Target, actin-related protein 2/3 complex subunit 3 from Panagrolaimus (possibly one domain of it): MIYDKKYHSSFNDTDYPSIAQMMSLPFKNFYDVKNTNKDIIDEALGFYQQAMDADTYLIHGDADRTLIYLFLFITECCKCCLYAKDALTAWERLRLLVDEKILPIPGDVGFPFNAYYGRPKNAREKYFLRSYLMQLEQECIERFFMIVYKNTDDPREDWLSFGKQTFLGHHFKLNA

Starting design, a 63-residue minibinder: SSDIMEMLKFLSKTTVLKFLKELYKDYKEDREIFQEVLDMIAEKEGEEEAEAVERKIKSFDKF

Here is the predicted structure of the unmutated complex.
């Protein structure tokens, strides 16, 4: 089996800090209002379908752990939108996912890949990690929605079908 | 500065406010990082904004 570099973060070689071995990366708007460079969210959305179809996923660095979190989250987005009657209903469900549902983070009971992550060292790290991931999720649903719906009520079925999958060791396997 | 303070610079104002509310609610005695974040807000948004944020967060403590 040959691992393809296309599915791994370009940020693995950067010096940004990590919590729970998950790199905390700036958003593309952080650097410049006119900046068109891709960030970790753009990478996750760009790699998602190929990553979900891969037999195994070898973690190359801490930014890949941020990608994997986003892959888990994008799958939750697909679940929320599956069978939604129109784009407005889908958007409302995505907002509730971010605003109301408490998803497990690395270190929590129920996070599916705890064996491949570290843990927050203390309460400060835990609250920061939760806050960072919340913003990551908020910005992700905006871009996800534009990809899947493209300002129509007819979603891309090739994306939403991933909402029928789980990460409980079925089709997405990690290797550290 | 701590890694957390460097990483907080990436976050939106709304997200920083939520972080401060949770930190203050559960760790009232952790004044060092709470004050460091308020100082960051004062530098970025002005002293009046930092004071408004502080008052808003502390008002939840009275109930």
């Amino acid at each position: 089996m040959i691992y393809d570099k296309k599915y791994h973060s370009s940020f693995n070689d950067t010096d940004y800090p990590s919590i729970a071995q998950m790199m905390s990366l700036p958003f593309k708007n952080f650097y410049d209002v006119k900046n068109t460079n891709k960030d970790i969210i753009d990478e996750a959305l760009g790699f998602y379908q190929q990553a979900m179809d891969a037999d195994t996923y070898l973690i190359h660095g801490d930014a890949d752990r941020t990608l994997i979190y986003l892959f888990l989250f994008i799958t939750e987005c697909c679940k929320c939108c599956l069978y939604a009657k129109d784009a407005l209903t889908a958007w409302e469900r995505l907002r509730l996912l971010v605003d109301e549902k408490i998803l497990p983070i690395p270190g929590d009971v129920g996070f599916p890949f705890n064996a491949y992550y570290g843990r927050p060292k203390n309460a400060r790290e835990k609250y920061f990690l939760r806050s960072y991931l919340m913003q990551l999720e908020q910005e992700c649903i905006e871009r996800f929605f534009m990809i899947v719906y493209k300002n129509t009520d007819d979603p891309r079925e090739d994306w939403l079908s991933f909402g029928k999958q789980t990460f409980l060791g079925h089709h997405f396997k990690l290797n550290a | 500065s701590s890694d957390i303070m460097e990483m907080l610079k990436f976050l939106s104002k709304t997200t920083v406010l939520k972080f401060l509310k949770e930190l203050y609610k559960d760790y009232k005695e952790d004044r060092e990082i709470f004050q460091e974040v308020l100082d960051m807000i004062a530098e970025k948004e002005g002293e009046e904004e930092a004071e408004a944020v502080e008052r808003k967060i502390k008002s939840f403590d009275k109930f």

The site combined a helical stretch of the target, from Arg124 through Tyr127 and Phe128 to Gln135, with a neighboring patch including Pro17, Ile19 and Ser24 to Pro26. The binder's first helix bridged these surfaces, while a short loop and its second helix followed the helical stretch. All structures and binding outcomes here were computed, and none was measured. Each round made a substitution in the template, meaning the best design so far, and was judged against it.

Round 1, Ile33→Glu in the binder's second helix, was expected to leave affinity about the same. Isoleucine had rested against the target's Arg124, and glutamate kept that contact while adding a salt bridge. The charge pair may only have repaid the cost of taking a carboxylate partly out of water. Ile33 stayed.

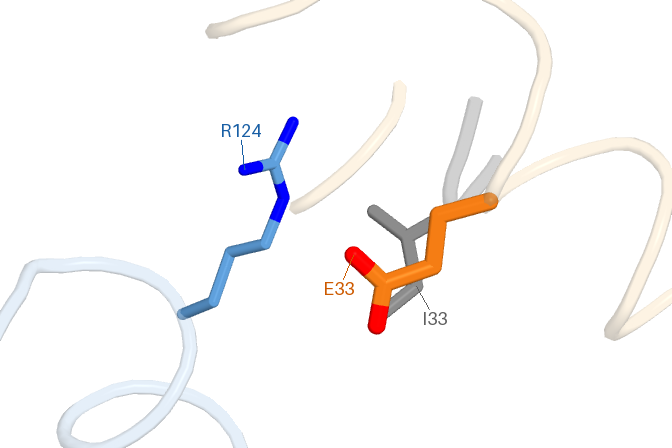
Ile33→Glu beside the target's Arg124, with the old side chain gray, the new one orange and target residues blue. Throughout, dashed lines are the polar contacts of just the one model drawn; a bond that most other predictions lack is treated as absent in the text.

In round 2, Leu11→Phe was expected to reduce affinity sharply. Leu11 sat in the binder's loop, nestled against the target's Phe128, Tyr132 and Gln135. The variant could not be placed reliably, so its contacts are unknown, but a rigid ring may have been a poor match for the space that leucine filled.

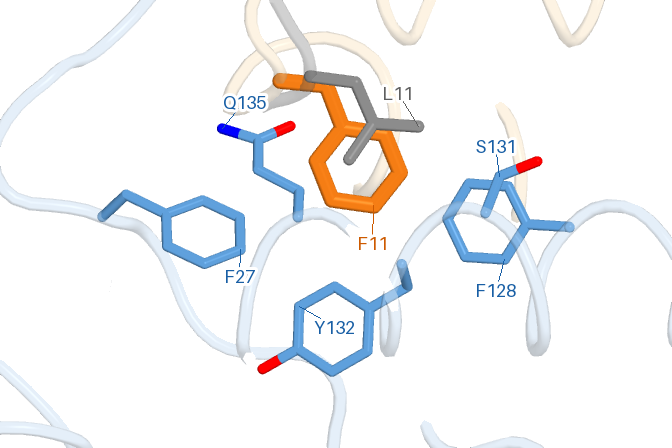
Leu11→Phe among the target's Phe27, Phe128, Ser131, Tyr132 and Gln135.

A large drop in predicted affinity followed Leu11→Ile in round 3. Again no trustworthy binding arrangement emerged. Isoleucine matches leucine in size and greasiness but branches closer to the backbone, which suggests that shape mattered beside the target's Phe128 and Tyr132. The template kept Leu11.

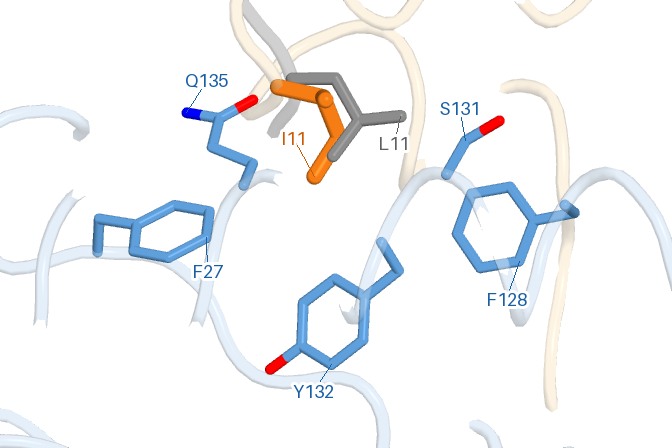
Leu11→Ile, laid onto the earlier design's pose, with the target's Phe27, Phe128, Ser131, Tyr132 and Gln135.

Thr15→Asn, in round 4, was expected to enhance affinity. Near the start of the second helix, threonine had touched the target's Ser131 and hydrogen-bonded to Gln135. Asparagine kept a bond to Gln135, reached Gln138 as well, and made a backbone hydrogen bond with Ser131. An amide can both donate and accept, which plausibly suited these glutamines. Elsewhere, binder Phe10 and Leu11 picked up target Phe27 and Ser131 respectively, while binder Ile4 and Lys18 lost target Phe128 and Met134. Asn15 entered the template.

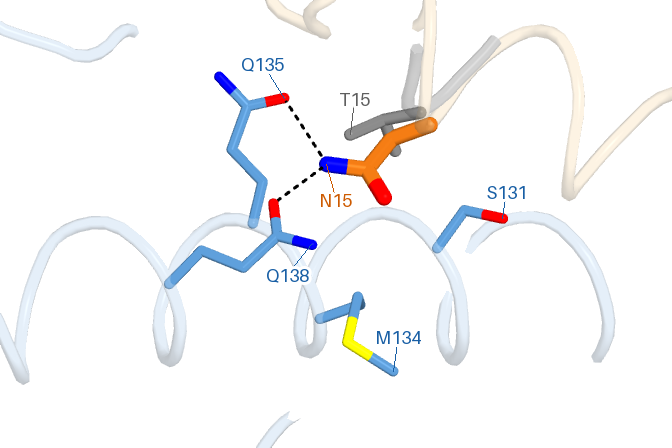
Thr15→Asn with the target's Ser131, Met134, Gln135 and Gln138.

Round 5 brought Leu8→Met and no appreciable change in expected affinity. Both side chains leaned from the first helix onto the target's Phe128, so either flexible hydrophobic residue seemed able to cover that ring. Leu8 was retained.

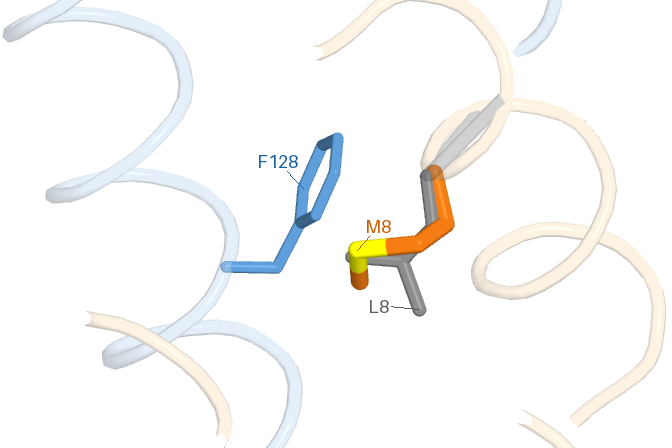
Leu8→Met next to the target's Phe128.

Lengthening the amide with Asn15→Gln in round 6 was expected to reduce affinity. Glutamine still bonded to the target's Gln138 and, through the backbone, Ser131, and it lay against Met134 and Gln135. However, its hydrogen bond to Gln135 was gone, as was the one from binder Ser12. The extra methylene probably put the amide out of register with Gln135.

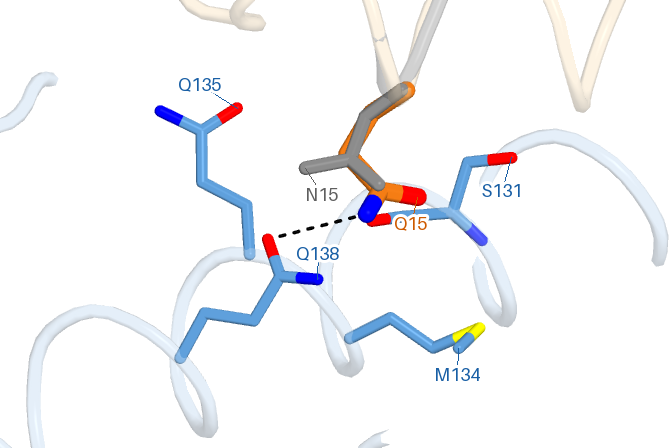
Asn15→Gln with the target's Ser131, Met134, Gln135 and Gln138.

Predicted affinity rose in round 7 with Glu22→Met. The glutamate, midway along the second helix, had lain on the target's Tyr127 without forming a salt bridge. Methionine touched both Tyr127 and Arg130, although binder Asn15 lost its backbone bond to target Ser131. A nonpolar side chain was likely a better cover for the tyrosine ring than an unpaired charge. Met22 was carried forward.

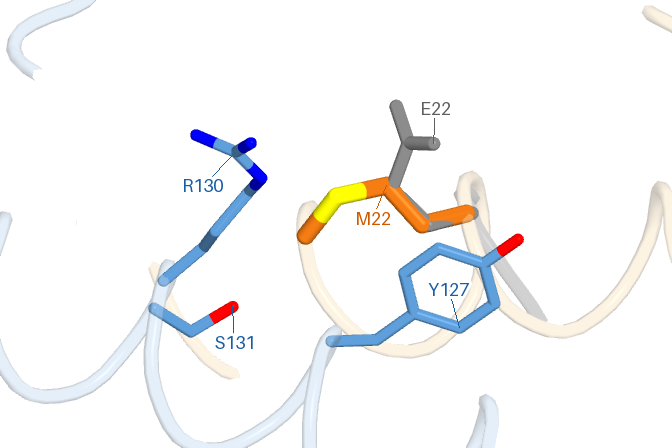
Glu22→Met near the target's Tyr127, Arg130 and Ser131.

Round 8, Asp30→Gly, was expected to reduce affinity. Farther along the second helix, aspartate had formed a salt bridge with the target's Arg124, whereas glycine made no lasting contact with the target. Losing the charge pair is the simplest explanation, and glycine may also have loosened the helix.

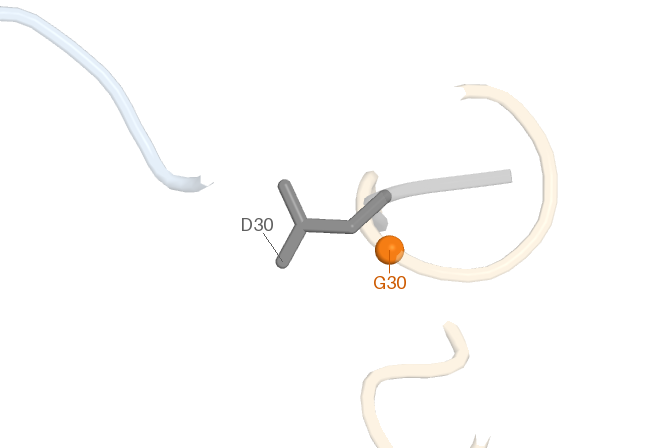
Asp30→Gly, with the old binder laid onto the new pose and no target residue close enough to be drawn.

With Met22→Leu in round 9, expected affinity hardly moved. Leucine stayed on the target's Tyr127 but no longer reached Arg130. This suggested that the benefit at position 22 came mainly from nonpolar contact with the tyrosine. The template kept methionine.

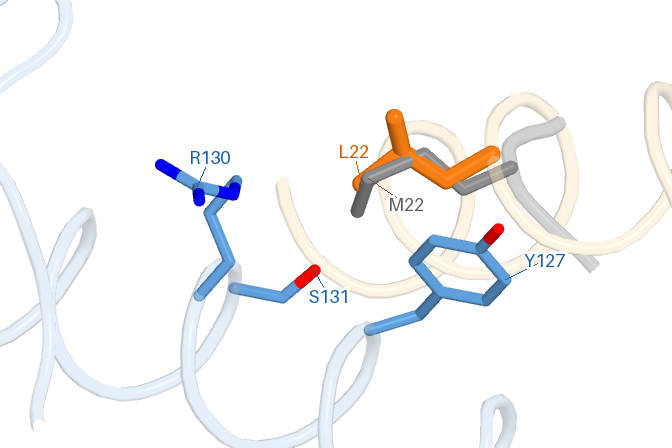
Met22→Leu near the target's Tyr127, Arg130 and Ser131.

Asp26→Ile was expected to reduce affinity greatly in round 10. From the second helix, aspartate had both touched the target's Tyr127 and hydrogen-bonded to it. The variant yielded no dependable complex to inspect, but isoleucine's side chain cannot make that bond, and its branched bulk may have fitted badly.

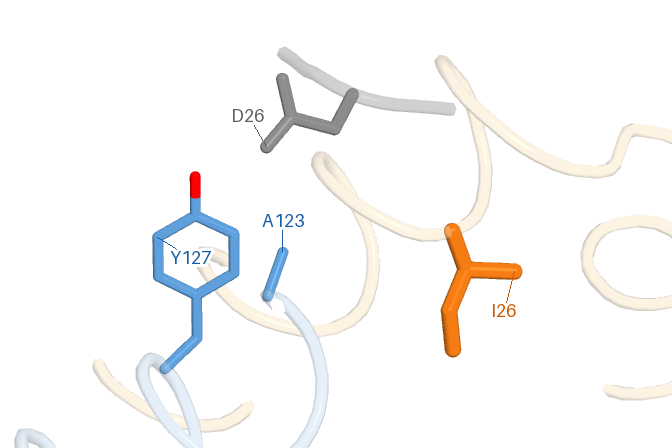
Asp26→Ile, laid onto the earlier design's pose, with the target's Ala123 and Tyr127.

Round 11 tried Leu11→Asn, and predicted affinity fell steeply. In this template leucine contacted the target's Phe128, Ser131, Tyr132 and Gln135, while the variant's position on the target was uncertain. Asparagine roughly resembles leucine in outline but is polar, so this partly aromatic pocket apparently needed hydrophobicity as well as shape.

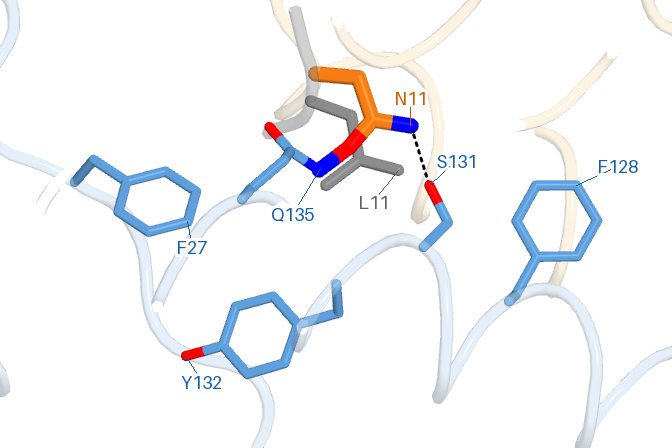
Leu11→Asn among the target's Phe27, Phe128, Ser131, Tyr132 and Gln135.

In round 12, Asp26→Asn was expected to reduce affinity. Asparagine remained against the target's Tyr127 but lost the hydrogen bond, and binder Phe10 lost contact with target Phe30. A carboxylate is a stronger acceptor than an amide, which could explain why even this close analog fell short. Asp26 remained.

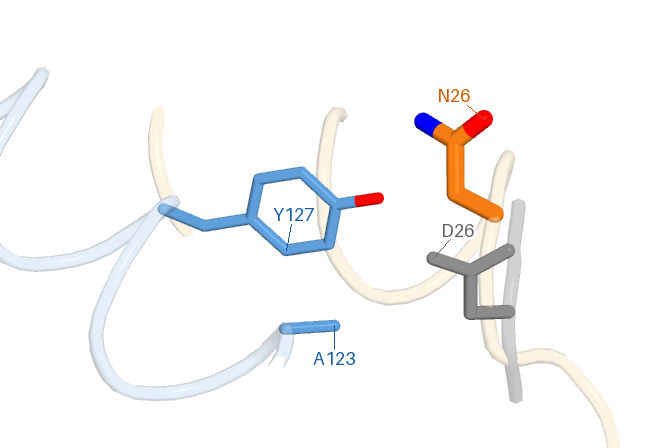
Asp26→Asn beside the target's Ala123 and Tyr127.

Asp30→Glu, in round 13, was expected to enhance affinity greatly. Glutamate preserved the salt bridge with the target's Arg124 and also lay against that residue. Its extra methylene probably let the charges meet more comfortably, and glutamate generally suits a helix better than aspartate does. Glu30 joined Asn15 and Met22 in the template.

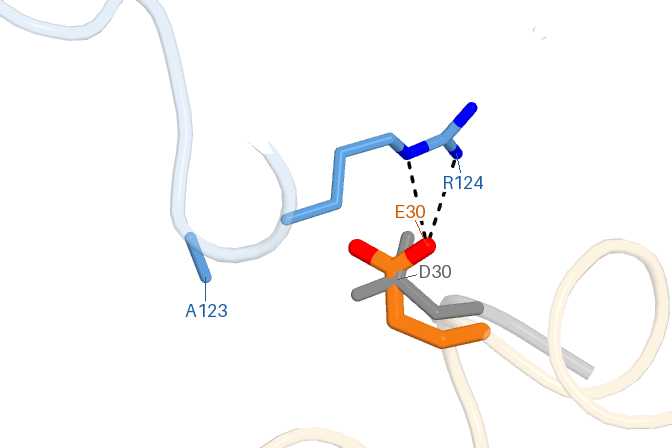
Asp30→Glu beside the target's Ala123 and Arg124.

Round 14 made Phe19→Leu, which was expected to reduce affinity substantially. Like phenylalanine, leucine reached from the second helix to the target's Tyr127 and Phe128, but the backbone hydrogen bond to Ser131 disappeared. Binder Met7 and Leu11 also lost target Phe128, and binder Lys18 lost target Met134. New contacts from binder Ile4, Glu30 and Glu36, to target Phe128, Tyr127 and Arg124 respectively, did not compensate. The larger ring may have organized the hydrophobic cluster around it, and Phe19 was kept.

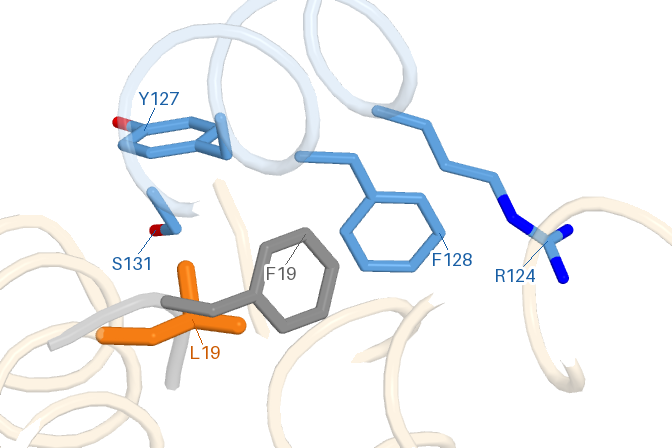
Phe19→Leu with the target's Arg124, Tyr127, Phe128 and Ser131.

Met22→Leu returned in round 15, now alongside Glu30, and was again expected to leave affinity essentially unchanged. As before, leucine held the target's Tyr127 and gave up Arg130, supporting the view that the arginine contact was dispensable. Met22 stayed.

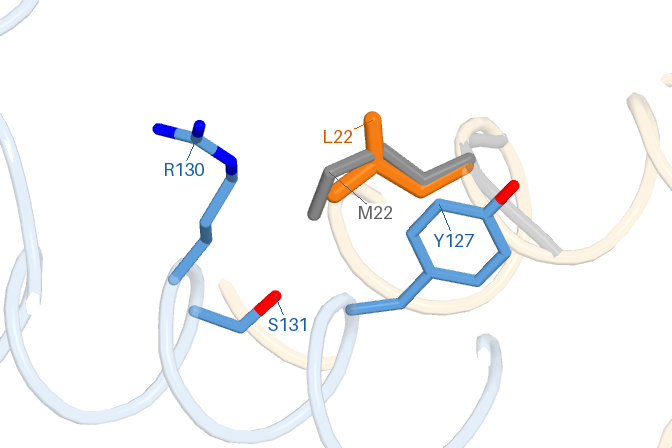
Met22→Leu with the target's Tyr127, Arg130 and Ser131.

Lower affinity was expected from Met7→His in round 16. Methionine had extended from the first helix to the target's Pro17, Ile19, Ser24 and Phe128. Histidine kept these neighbors, added Ser18 and hydrogen-bonded to Ser24. Binder Ile4 regained target Phe128, but binder Asp3 and Phe10 lost target Pro17 and Phe27 respectively. Despite the new bond, a stiff polar ring probably suited this largely nonpolar surface less well than a pliable methionine.

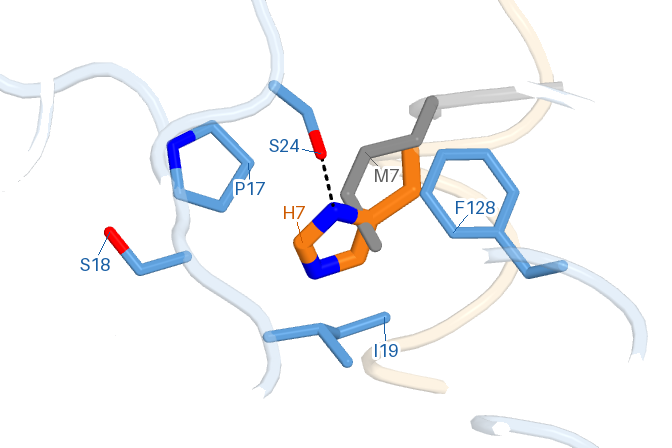
Met7→His among the target's Pro17, Ser18, Ile19, Ser24 and Phe128.

In round 17, Asn15→Glu was expected to reduce affinity severely. Asparagine had hydrogen-bonded to the target's Gln135 and Gln138, whereas the variant found no convincing placement. Glutamate has the extra length of the glutamine tried earlier, carries a charge and cannot donate hydrogen bonds from its side chain, which together may explain the larger penalty.

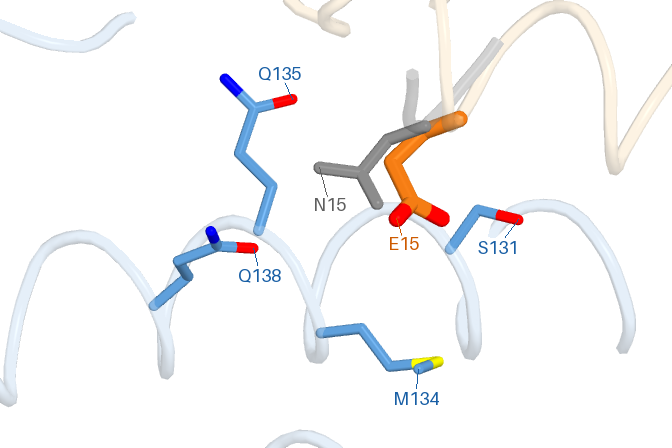
Asn15→Glu with the target's Ser131, Met134, Gln135 and Gln138.

Leu11→Trp, in round 18, produced a large fall in predicted affinity. Tryptophan touched the target's Phe128 and Tyr132 but lost leucine's contacts with Ser131 and Gln135, and the binder shifted on the target. Binder Asp3, Ile4 and Phe10 lost target Pro17, Glu125 and Ser24 respectively, while binder Ile4, Met7 and Asn15 made new contacts. The indole seemed too large to fit without displacing its neighbors, and Leu11 was retained.

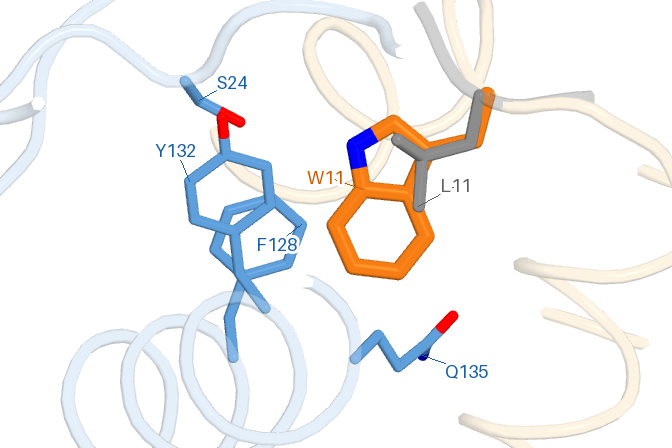
Leu11→Trp, with the old binder laid onto the new pose, near the target's Ser24, Phe128, Tyr132 and Gln135.

The best design overall carried Thr15→Asn/Glu22→Met/Asp30→Glu. It was expected to bind far more tightly than the starting design, and its interface was modelled with confidence.

Final design: SSDIMEMLKFLSKTNVLKFLKMLYKDYKEEREIFQEVLDMIAEKEGEEEAEAVERKIKSFDKF

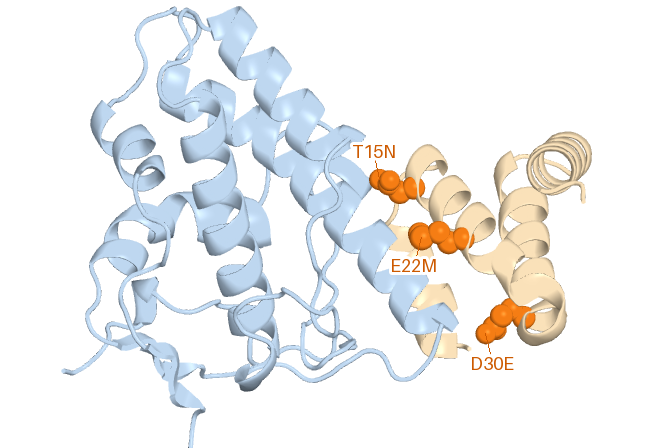
The final complex, with the target pale blue, the binder pale orange and side chains that differ from the start as orange spheres.

For this target, the predictions favored a closely fitted hydrophobic center around its Phe128, built from binder Met7, Leu11 and Phe19. Position 11 was especially strict, with aromatic, beta-branched and polar replacements all faring much worse than leucine. Position 19 preferred its aromatic ring to leucine, and position 7 preferred methionine to histidine. Leucine and methionine served about equally at position 8, and at position 22 over the target's Tyr127.

Around that center, the predictions favored polar side chains of the right length and charge: Asn15 for the target's Gln135 and Gln138, Asp26 for its Tyr127, and Glu30 for its Arg124. They argued against longer or acidic residues at 15, removing the carboxylate at 26 or 30, and returning to an unpaired charge at 22. An added salt bridge at 33 or hydrogen bond at 7 was not enough to raise expected affinity.